The starting design is a nanobody modelled against the MSP domain of yeast Scs2, a vesicle-associated membrane protein-associated protein. Its CDR2 lies along the target's loops, and its CDR3 reaches across to the neighbouring strands.

Target sequence: AVEISPDVLVYKSPLTEQSTEYASISNNSDQTIAFKVKTTAPKFYCVRPNAAVVAPGETIQVQVIFLGLTEEPAADFKCRDKFLVITLPSPYDLNGKAVADVWSDLEAEFKQQAISKKIKVKYL

Starting nanobody: QLQLVESGGGLVQAGGSMRLSCAASGSISKDVMGWHRQAPGKQRELVAAIGEGRTGYDDSVKGRFTISRDNTKNTVYLQMNSLKVEDTAVYYCARHKDDFSDEFYWGQGTQVTVSS

In silico complex, binder last:
């Protein structure tokens, strides 16, 4: 199975400074997978890598870099940002192409085998 | 289908000020909006972003540029003060919906030239 964690990324004050949290993708299957990370707020985060392959039995850490705000948000601010991690089987040699270049082909063939997870964001 | 139209660019002396506008054809109140710029020979880079209740800036413009939004006019602004020659670029307004789409909506850009 493919496991994706955590359920929630938590960024602590000061929210005016850049900080990094991590998501983890574990490929416990016998097949290579590809993943892609999407977000509802791409201008406030940098995701590294935002797409890659994960070999059978491997775990990859994805840096989710919060870029920092001009000022601390209001005390009652509720962060609505979300990330979506989508995985697909990737059984073919990419021949030097990036995952982004082949993603639509993988979707067309393997969408019934996609595993995805929404990850929420909380500011503390 | 949302359209974005930038205006307000032009020639300005170093140290001067300029305000860019980005008029949207529909509501932007829940979107993440931003200004990006592309200098000659360089890749397009984020300058400033605005979302619901928050803003952020690239370090190179912090303290000099201010992004703002008027939701009643569906317009985003970039106030640029203390301009430097290195701020010379085509400035693009960009929109990302509050969803997981891969689509970014871009304006056609407005040229800002800062002379010494």
């Amino acid at each position: 199975a493919v496991e994706i964690s955590p359920d929630v990324l938590v960024y602590k004050s000061p929210l005016t400074e850049q900080s990094t949290e991590y998501a983890s993708i574990s490929n416990n299957s016998d097949q290579t997978i590809a993943f892609k990370v999407k977000t509802t707020a791409p201008k406030f985060y940098c995701v590294r890598p935002n797409a890659a392959v994960v070999a059978p039995g491997e775990t990859i850490q994805v840096q989710v870099i919060f870029l920092g705000l001009t000022e601390e948000p209001a005390a009652d601010f509720k962060c609505r940002d979300k990330f979506l991690v989508i995985t697909l089987p990737s059984p073919y040699d990419l021949n030097g192409k990036a995952v982004a270049d082949v993603w639509s082909d993988l979707e067309a063939e393997f969408k019934q085998q996609a595993i995805s997870k929404k990850i929420k964001v909380k500011y503390l | 289908q949302l359209q974005l139209v930038e205006s307000g660019g032009g020639l300005v002396q170093a140290g001067g000020s300029m305000r860019l506008s980005c008029a949207a054809s529909g509501s932007i109140s829940k979107d993440v909006m931003g200004w990006h710029r592309q200098a000659p020979g360089k890749q397009r880079e984020l300058v400033a972003a605005i979302g619901e209740g928050r803003t952020g800036y690239d370090d190179s413009v912090k303290g000099r540029f201010t992004i703002s939004r008027d939701n009643t006019k569906n317009t985003v602004y970039l106030q640029m003060n203390s301009l430097k020659v290195e701020d010379t670029a085509v400035y693009y307004c960009a929109r990302h919906k509050d969803d997981f789409s891969d689509e970014f909506y871009w304006g056609q850009g407005t040229q800002v030239t800062v002379s010494s």

Residues are numbered sequentially along each chain, with no antibody scheme. All structures and binding effects here are computed rather than measured, and may be mistaken.

In CDR3, Phe100 nestles among target Lys38, Thr39, Thr40, Lys82, Phe83, Leu84 and Lys118. In CDR2, Arg54 pairs with target Asp81, and Thr55 hydrogen-bonds to target Thr70. The target loop from Thr40 to Phe44 meets all three CDRs and part of the framework. Each candidate below is made from, and compared with, the best design so far, called the template.

## Position 54

What does R54M in CDR2 do? Computed binding goes down sharply. Besides its salt bridge, Arg54 hydrogen-bonds to target Tyr123 and rests against Phe44, Leu69 and Phe77. Methionine keeps a long chain but lacks the charged, hydrogen-donating tip, a plausible cause, though the new complex is too uncertain to interpret.

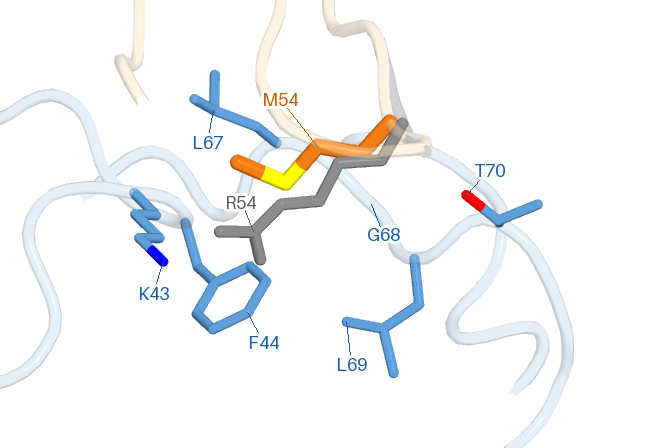
R54M near target Phe44 and Leu69, with the old binder laid onto the new pose, the old side chain gray, the new orange and target residues blue. Throughout, dashed lines are the polar contacts of just the one model drawn; the discussion ignores those that don't recur across predictions.

## Positions 52, 100 and 104

How does E52D in CDR2 fare alongside F100L and F104E in CDR3? The candidate is predicted to bind far more weakly. In the template, Glu52 pairs with target Arg80, Phe100 fills its pocket, and Phe104 covers target Pro42. Removing two aromatic rings may cost packing, but no reliable binding mode emerges and the three effects cannot be separated.

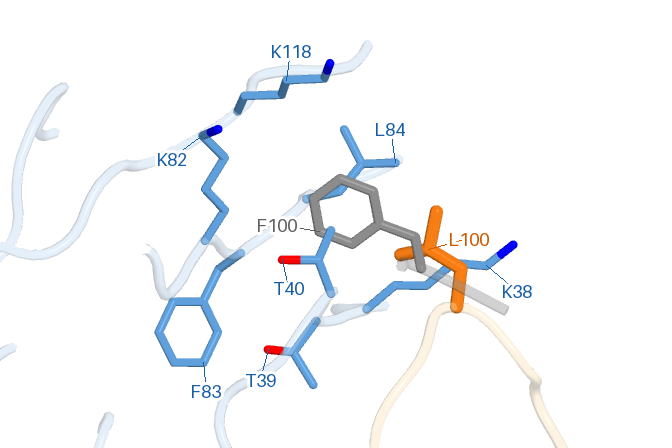
F100L among target Lys38, Thr40, Leu84 and Lys118.

## Positions 50 and 56

What if CDR2 takes I50V and G56N? Predicted binding is greatly improved, and this becomes the template. Either residue at 50 only grazes target Phe44. Where Gly56 offered little contact, Asn56 lies against Phe44 and hydrogen-bonds to the backbone of target Lys43. That suggests a useful space has been filled, although neither substitution is tested alone.

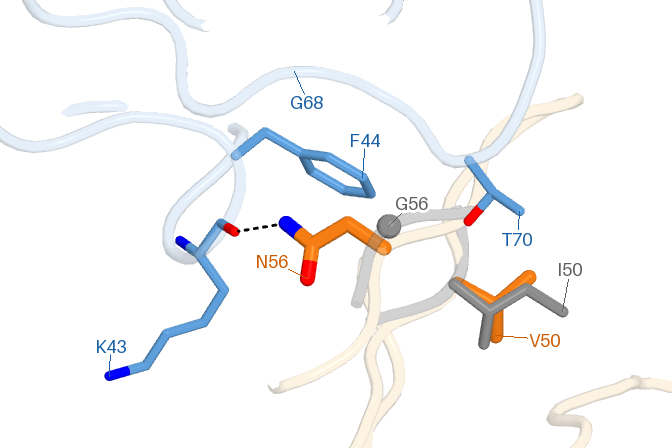
G56N and I50V beside target Lys43 and Phe44.

## Positions 56 and 99

Where does N56D lead when joined by D99H in CDR3? The pair is far inferior by the score, with no dependable model of the complex. Aspartate resembles asparagine in shape but cannot donate a side-chain hydrogen bond to the backbone of target Lys43. Asp99 only skims target Thr39 and Thr40, yet its replacement may also contribute.

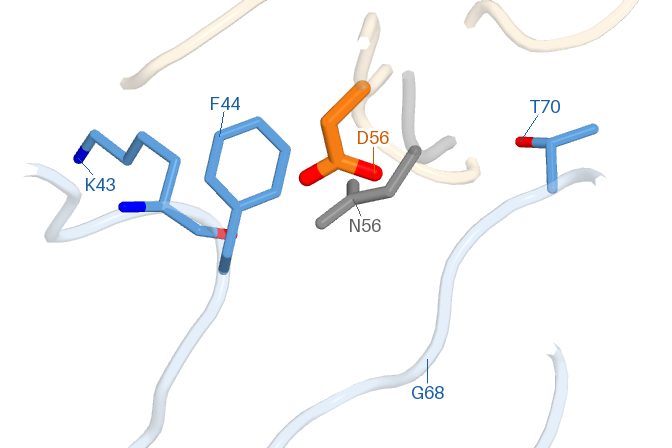
N56D near target Lys43, Phe44 and Gly68.

## Positions 50 and 56 again

And V50K with N56Q? This candidate is predicted to bind worse. Gln56, one carbon longer, bonds to the backbone of target Gly68 and gives up Lys43 and Phe44, while binder Thr55 loses some of its bonding to target Thr70. Lys50 hardly meets the target. A shifted CDR2 may be the cost, with either substitution responsible.

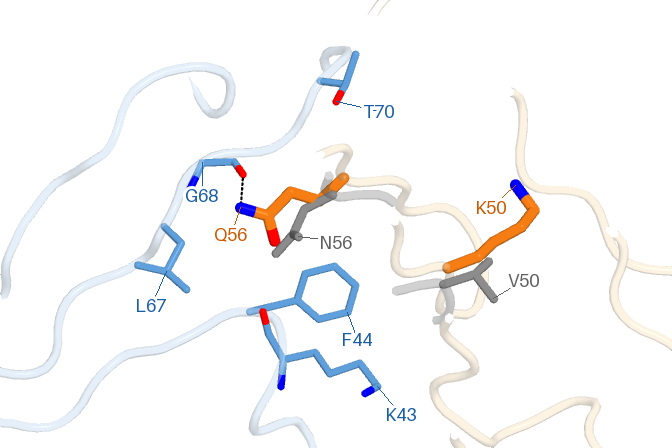
N56Q and V50K with target Lys43, Phe44, Gly68 and Thr70.

## Position 56 alone

What happens with N56R? Computed binding goes up, and Arg56 joins the template. It preserves the hydrogen bond to the backbone of target Lys43 and extends the packing from Phe44 to Leu67 and Gly68. Arginine seems to suit this site because it can donate that bond while covering more surface.

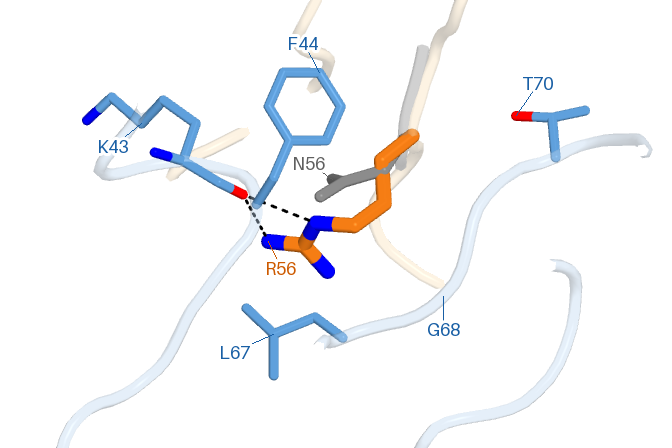
N56R beside target Lys43, Phe44, Leu67 and Gly68.

## Position 96

How does H96Y in CDR3 compare? Predicted binding is reduced. His96 sits against target Thr40 and Pro42, whereas tyrosine contacts Pro42 and Lys43. Binder Asp98 also loses its salt bridge to target Arg80, so the larger ring may unsettle the surrounding loop.

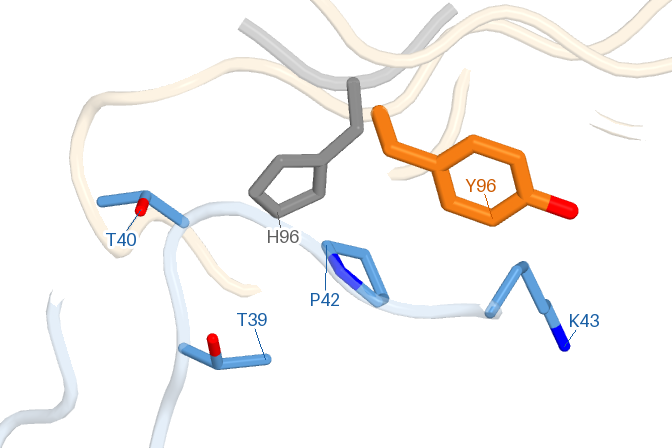
H96Y near target Thr40, Pro42 and Lys43.

## Positions 50, 102 and 104

What follows from V50L together with D102G and F104M in CDR3? The result is inferior by the score. Glycine gives up Asp102's salt bridges to target Lys36 and Lys38. Met104 merely brushes target Lys43, where phenylalanine covered both it and Pro42, and Leu50 stays peripheral. Either CDR3 loss could account for the decline.

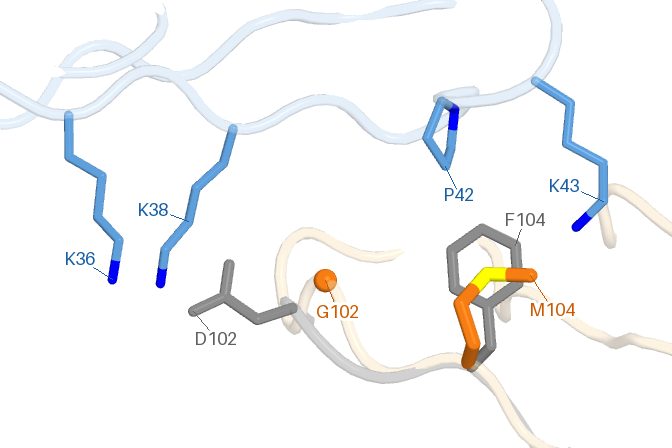
F104M and D102G with target Lys36, Lys38, Pro42 and Lys43.

## Positions 28, 51 and 99

What about one substitution in each CDR: I28V, G51Y and D99P? The candidate is predicted to bind more tightly, and all three enter the template. Gly51 scarcely reached target Phe44, but Tyr51 lies against both Ala41 and Phe44. Position 28 stays off the interface, and 99 at its edge. Meanwhile, binder Glu52 loses target Arg80 and sits near the like-charged Asp81. The new aromatic packing may outweigh that, though proline could also help by stiffening CDR3.

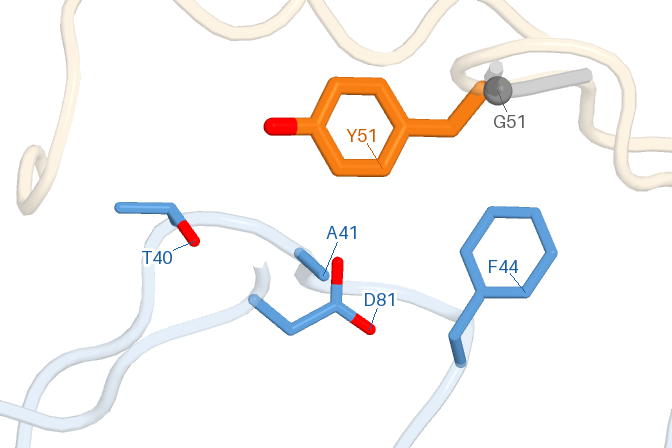
G51Y beside target Ala41 and Phe44.

## Positions 96 and 100

How do H96D and F100L act together in CDR3? Computed binding goes down steeply. Asp96 gains a salt bridge to target Lys43 but leaves Thr40. Leu100 makes a backbone hydrogen bond to target Lys38, yet its packing shrinks to Lys38 and Leu84. The new polar contacts apparently cannot repay the lost packing.

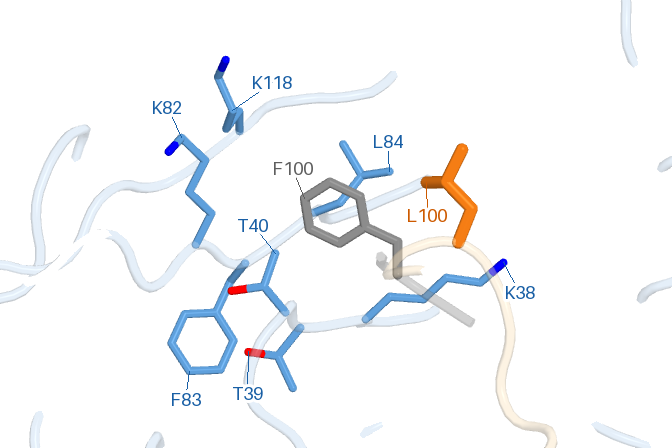
F100L with target Lys38, Lys82, Phe83 and Leu84.

## Positions 52 and 100

What comes of E52Q with F100D? Predicted binding is greatly reduced. Gln52 removes the like-charge encounter with target Asp81, but Asp100 loses all of the ring's packing and makes only a backbone hydrogen bond to target Lys38. Despite its lysines, this pocket appears to favor a nonpolar occupant; much of a lysine side chain is hydrocarbon.

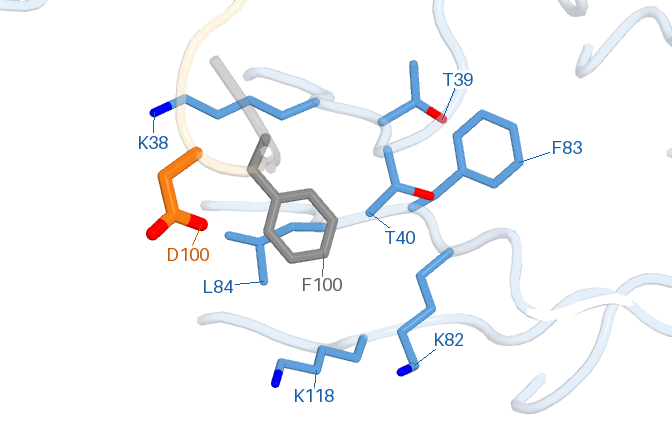
F100D among target Lys38, Lys82, Leu84 and Lys118.

## Position 52

What does E52D do by itself? It is predicted to bind worse. The shorter acid moves away from target Asp81, pairs with Arg80 and rests on Phe77, all seemingly favorable. Framework residues His36 and Leu46 do lose their hold on target Lys43, but the contacts give no clear explanation.

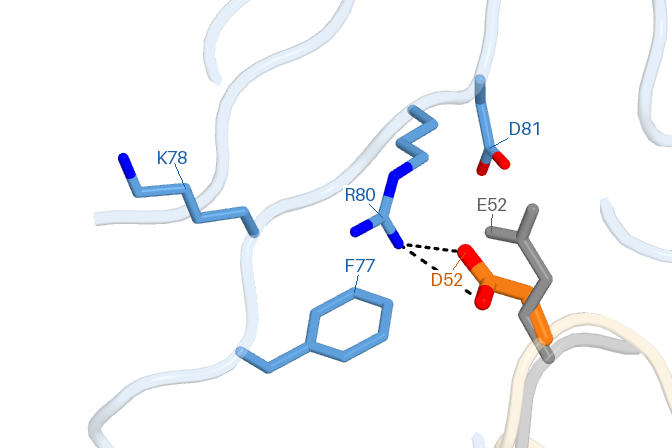
E52D near target Phe77, Arg80 and Asp81.

## Position 49

How about A49M, at the start of CDR2? Predicted binding is essentially unchanged, and the template keeps alanine. Methionine adds target Lys43 to the existing Phe44 contact. Binder Glu52 regains target Arg80, while binder His36 loses its bond to Lys43, so gains and losses may cancel.

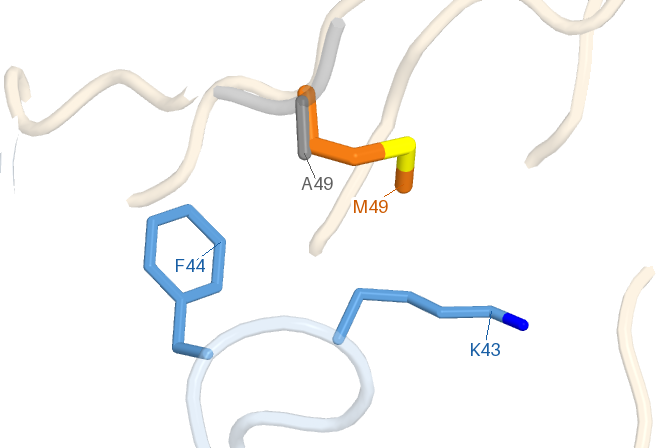
A49M beside target Lys43 and Phe44.

## Positions 52, 57 and 102

What is the effect of E52V and Y57F in CDR2, plus D102E? Computed binding goes down. Val52 just grazes target Phe77, Phe57 retains tyrosine's contact with target Thr70, and Glu102 still pairs with target Lys36. Binder His36 loses its hydrogen bond, but A49M tolerates that loss, so the cause remains unclear.

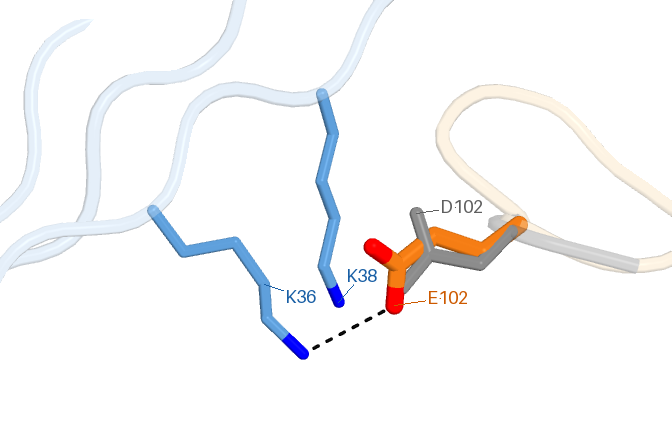
D102E with target Lys36 and Lys38.

## Positions 52 and 96

What if E52D is combined with H96P? The combination is inferior by the score. Asp52 again reaches target Phe77 and Arg80, while Pro96 gives up histidine's contact with target Thr40 and hardly meets Pro42. Since E52D alone already lowers computed binding, proline's share is uncertain.

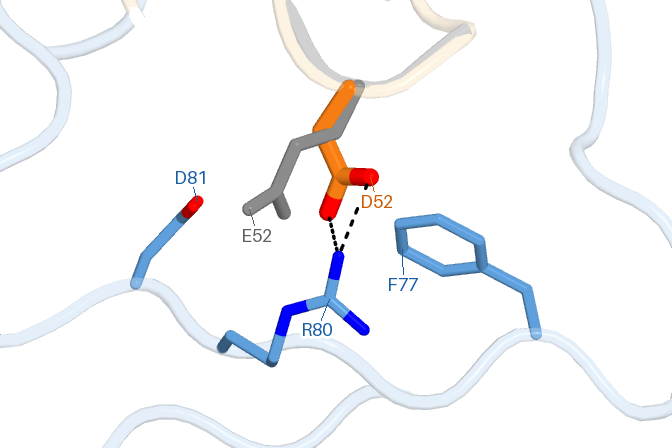
E52D beside target Phe77, Arg80 and Asp81.

## Positions 50, 100 and 104

Where do V50I, F100L and F104E leave the design? It is predicted to bind more weakly. Ile50 remains marginal, and Leu100 contacts only target Thr39 and Thr40. Glu104 exchanges packing against target Pro42 and Lys43 for a salt bridge with that lysine. Again, an added charge pair does not seem to compensate for lost aromatic surface.

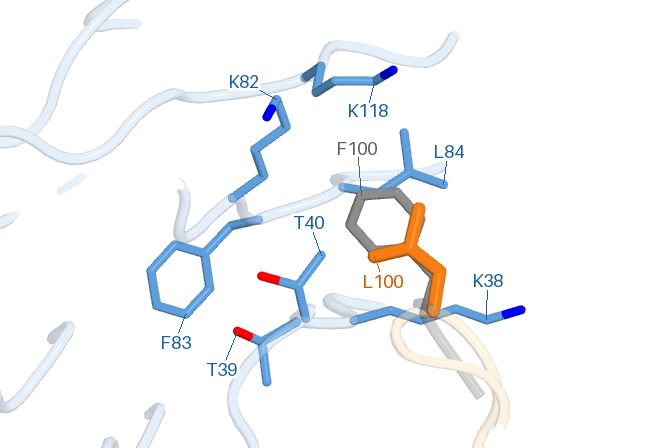
F100L with target Thr39, Thr40 and Leu84.

## Positions 49, 50 and 102

What do A49R, V50L and D102W produce? A candidate far inferior by the score. Arg49 bonds to the backbone of target Lys43 as binder Arg56 loses that bond, hinting at competition. Trp102 reaches target Val37, Thr39, Pro42 and Val47 but forfeits the Lys36 salt bridge, and Leu50 makes little contact. The bulky newcomers may displace more valuable interactions than they add.

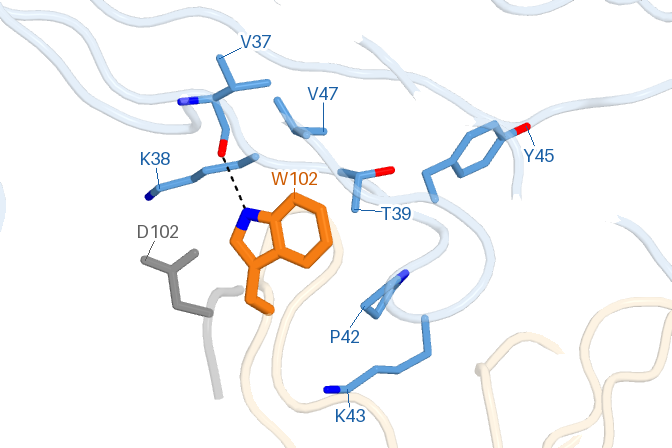
D102W near target Val37, Thr39, Pro42 and Val47.

## Positions 52, 56 and 100

How do E52Y, R56L and F100W fare? The design is predicted to bind much worse. Tyr52 leans on target Arg80, and Trp100 touches the same pocket residues as phenylalanine. Leu56 keeps target Phe44 and Leu67 but loses the template's hydrogen bonds to the backbone of Lys43 and Gly68. That loss is a plausible cause, though strain from either larger ring is also possible.

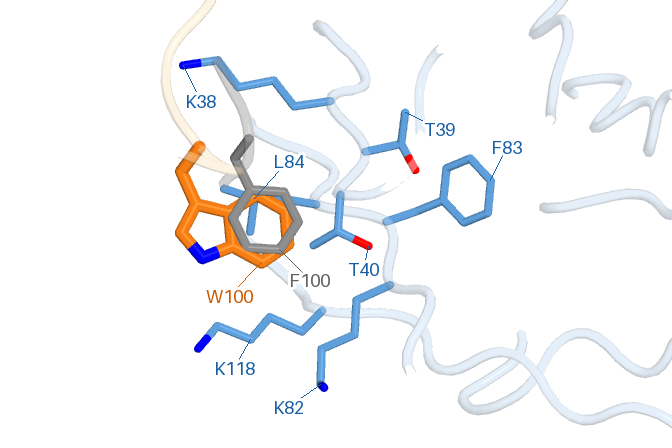
F100W among target Lys38, Thr40, Phe83, Leu84 and Lys118.

## The resulting design and what the target favors

The best design of the series carries I28V, I50V, G51Y, G56R and D99P. Its interface is modelled with confidence, and it is predicted to bind far better than the start.

Its sequence: QLQLVESGGGLVQAGGSMRLSCAASGSVSKDVMGWHRQAPGKQRELVAAVYEGRTRYDDSVKGRFTISRDNTKNTVYLQMNSLKVEDTAVYYCARHKDPFSDEFYWGQGTQVTVSS

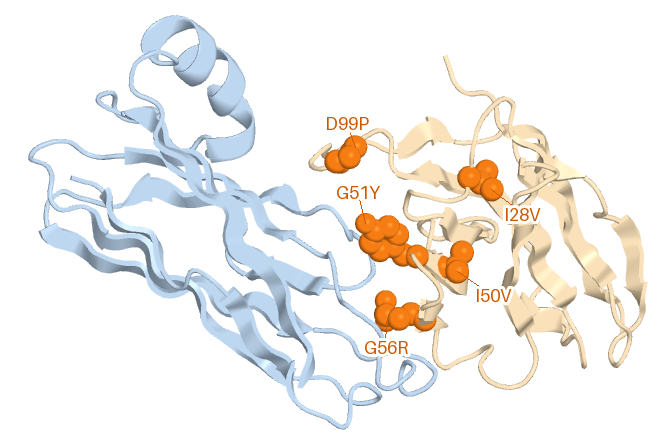
The whole final complex, with the target pale blue, the binder pale orange and side chains that differ from the start as orange spheres.

The predictions favor a binder that surrounds the target's Thr40 to Phe44 loop and holds on at both sides. In CDR2, they favor arginine at 54, facing target Asp81 and Tyr123, and a long hydrogen-bond donor at 56, with arginine the best tried, to reach the backbone of target Lys43 while covering Phe44. Single substitutions support both choices. Tyrosine at 51 looks useful, though it is tested only in combination, and Thr55, never varied, supplies hydrogen bonds to target Thr70.

In CDR3, the favored pattern is histidine at 96, phenylalanine at 100 in the lysine-lined pocket, an acid at 102 for target Lys36, and an aromatic ring at 104 over target Pro42. The evidence for the last three comes from grouped substitutions.

The predictions disfavor shortening Glu52, and they disfavor candidates that shrink or charge residue 100, remove the donor at 56, or add bulk that displaces existing bonds. On this surface, they give no support to trading close aromatic packing for an extra salt bridge.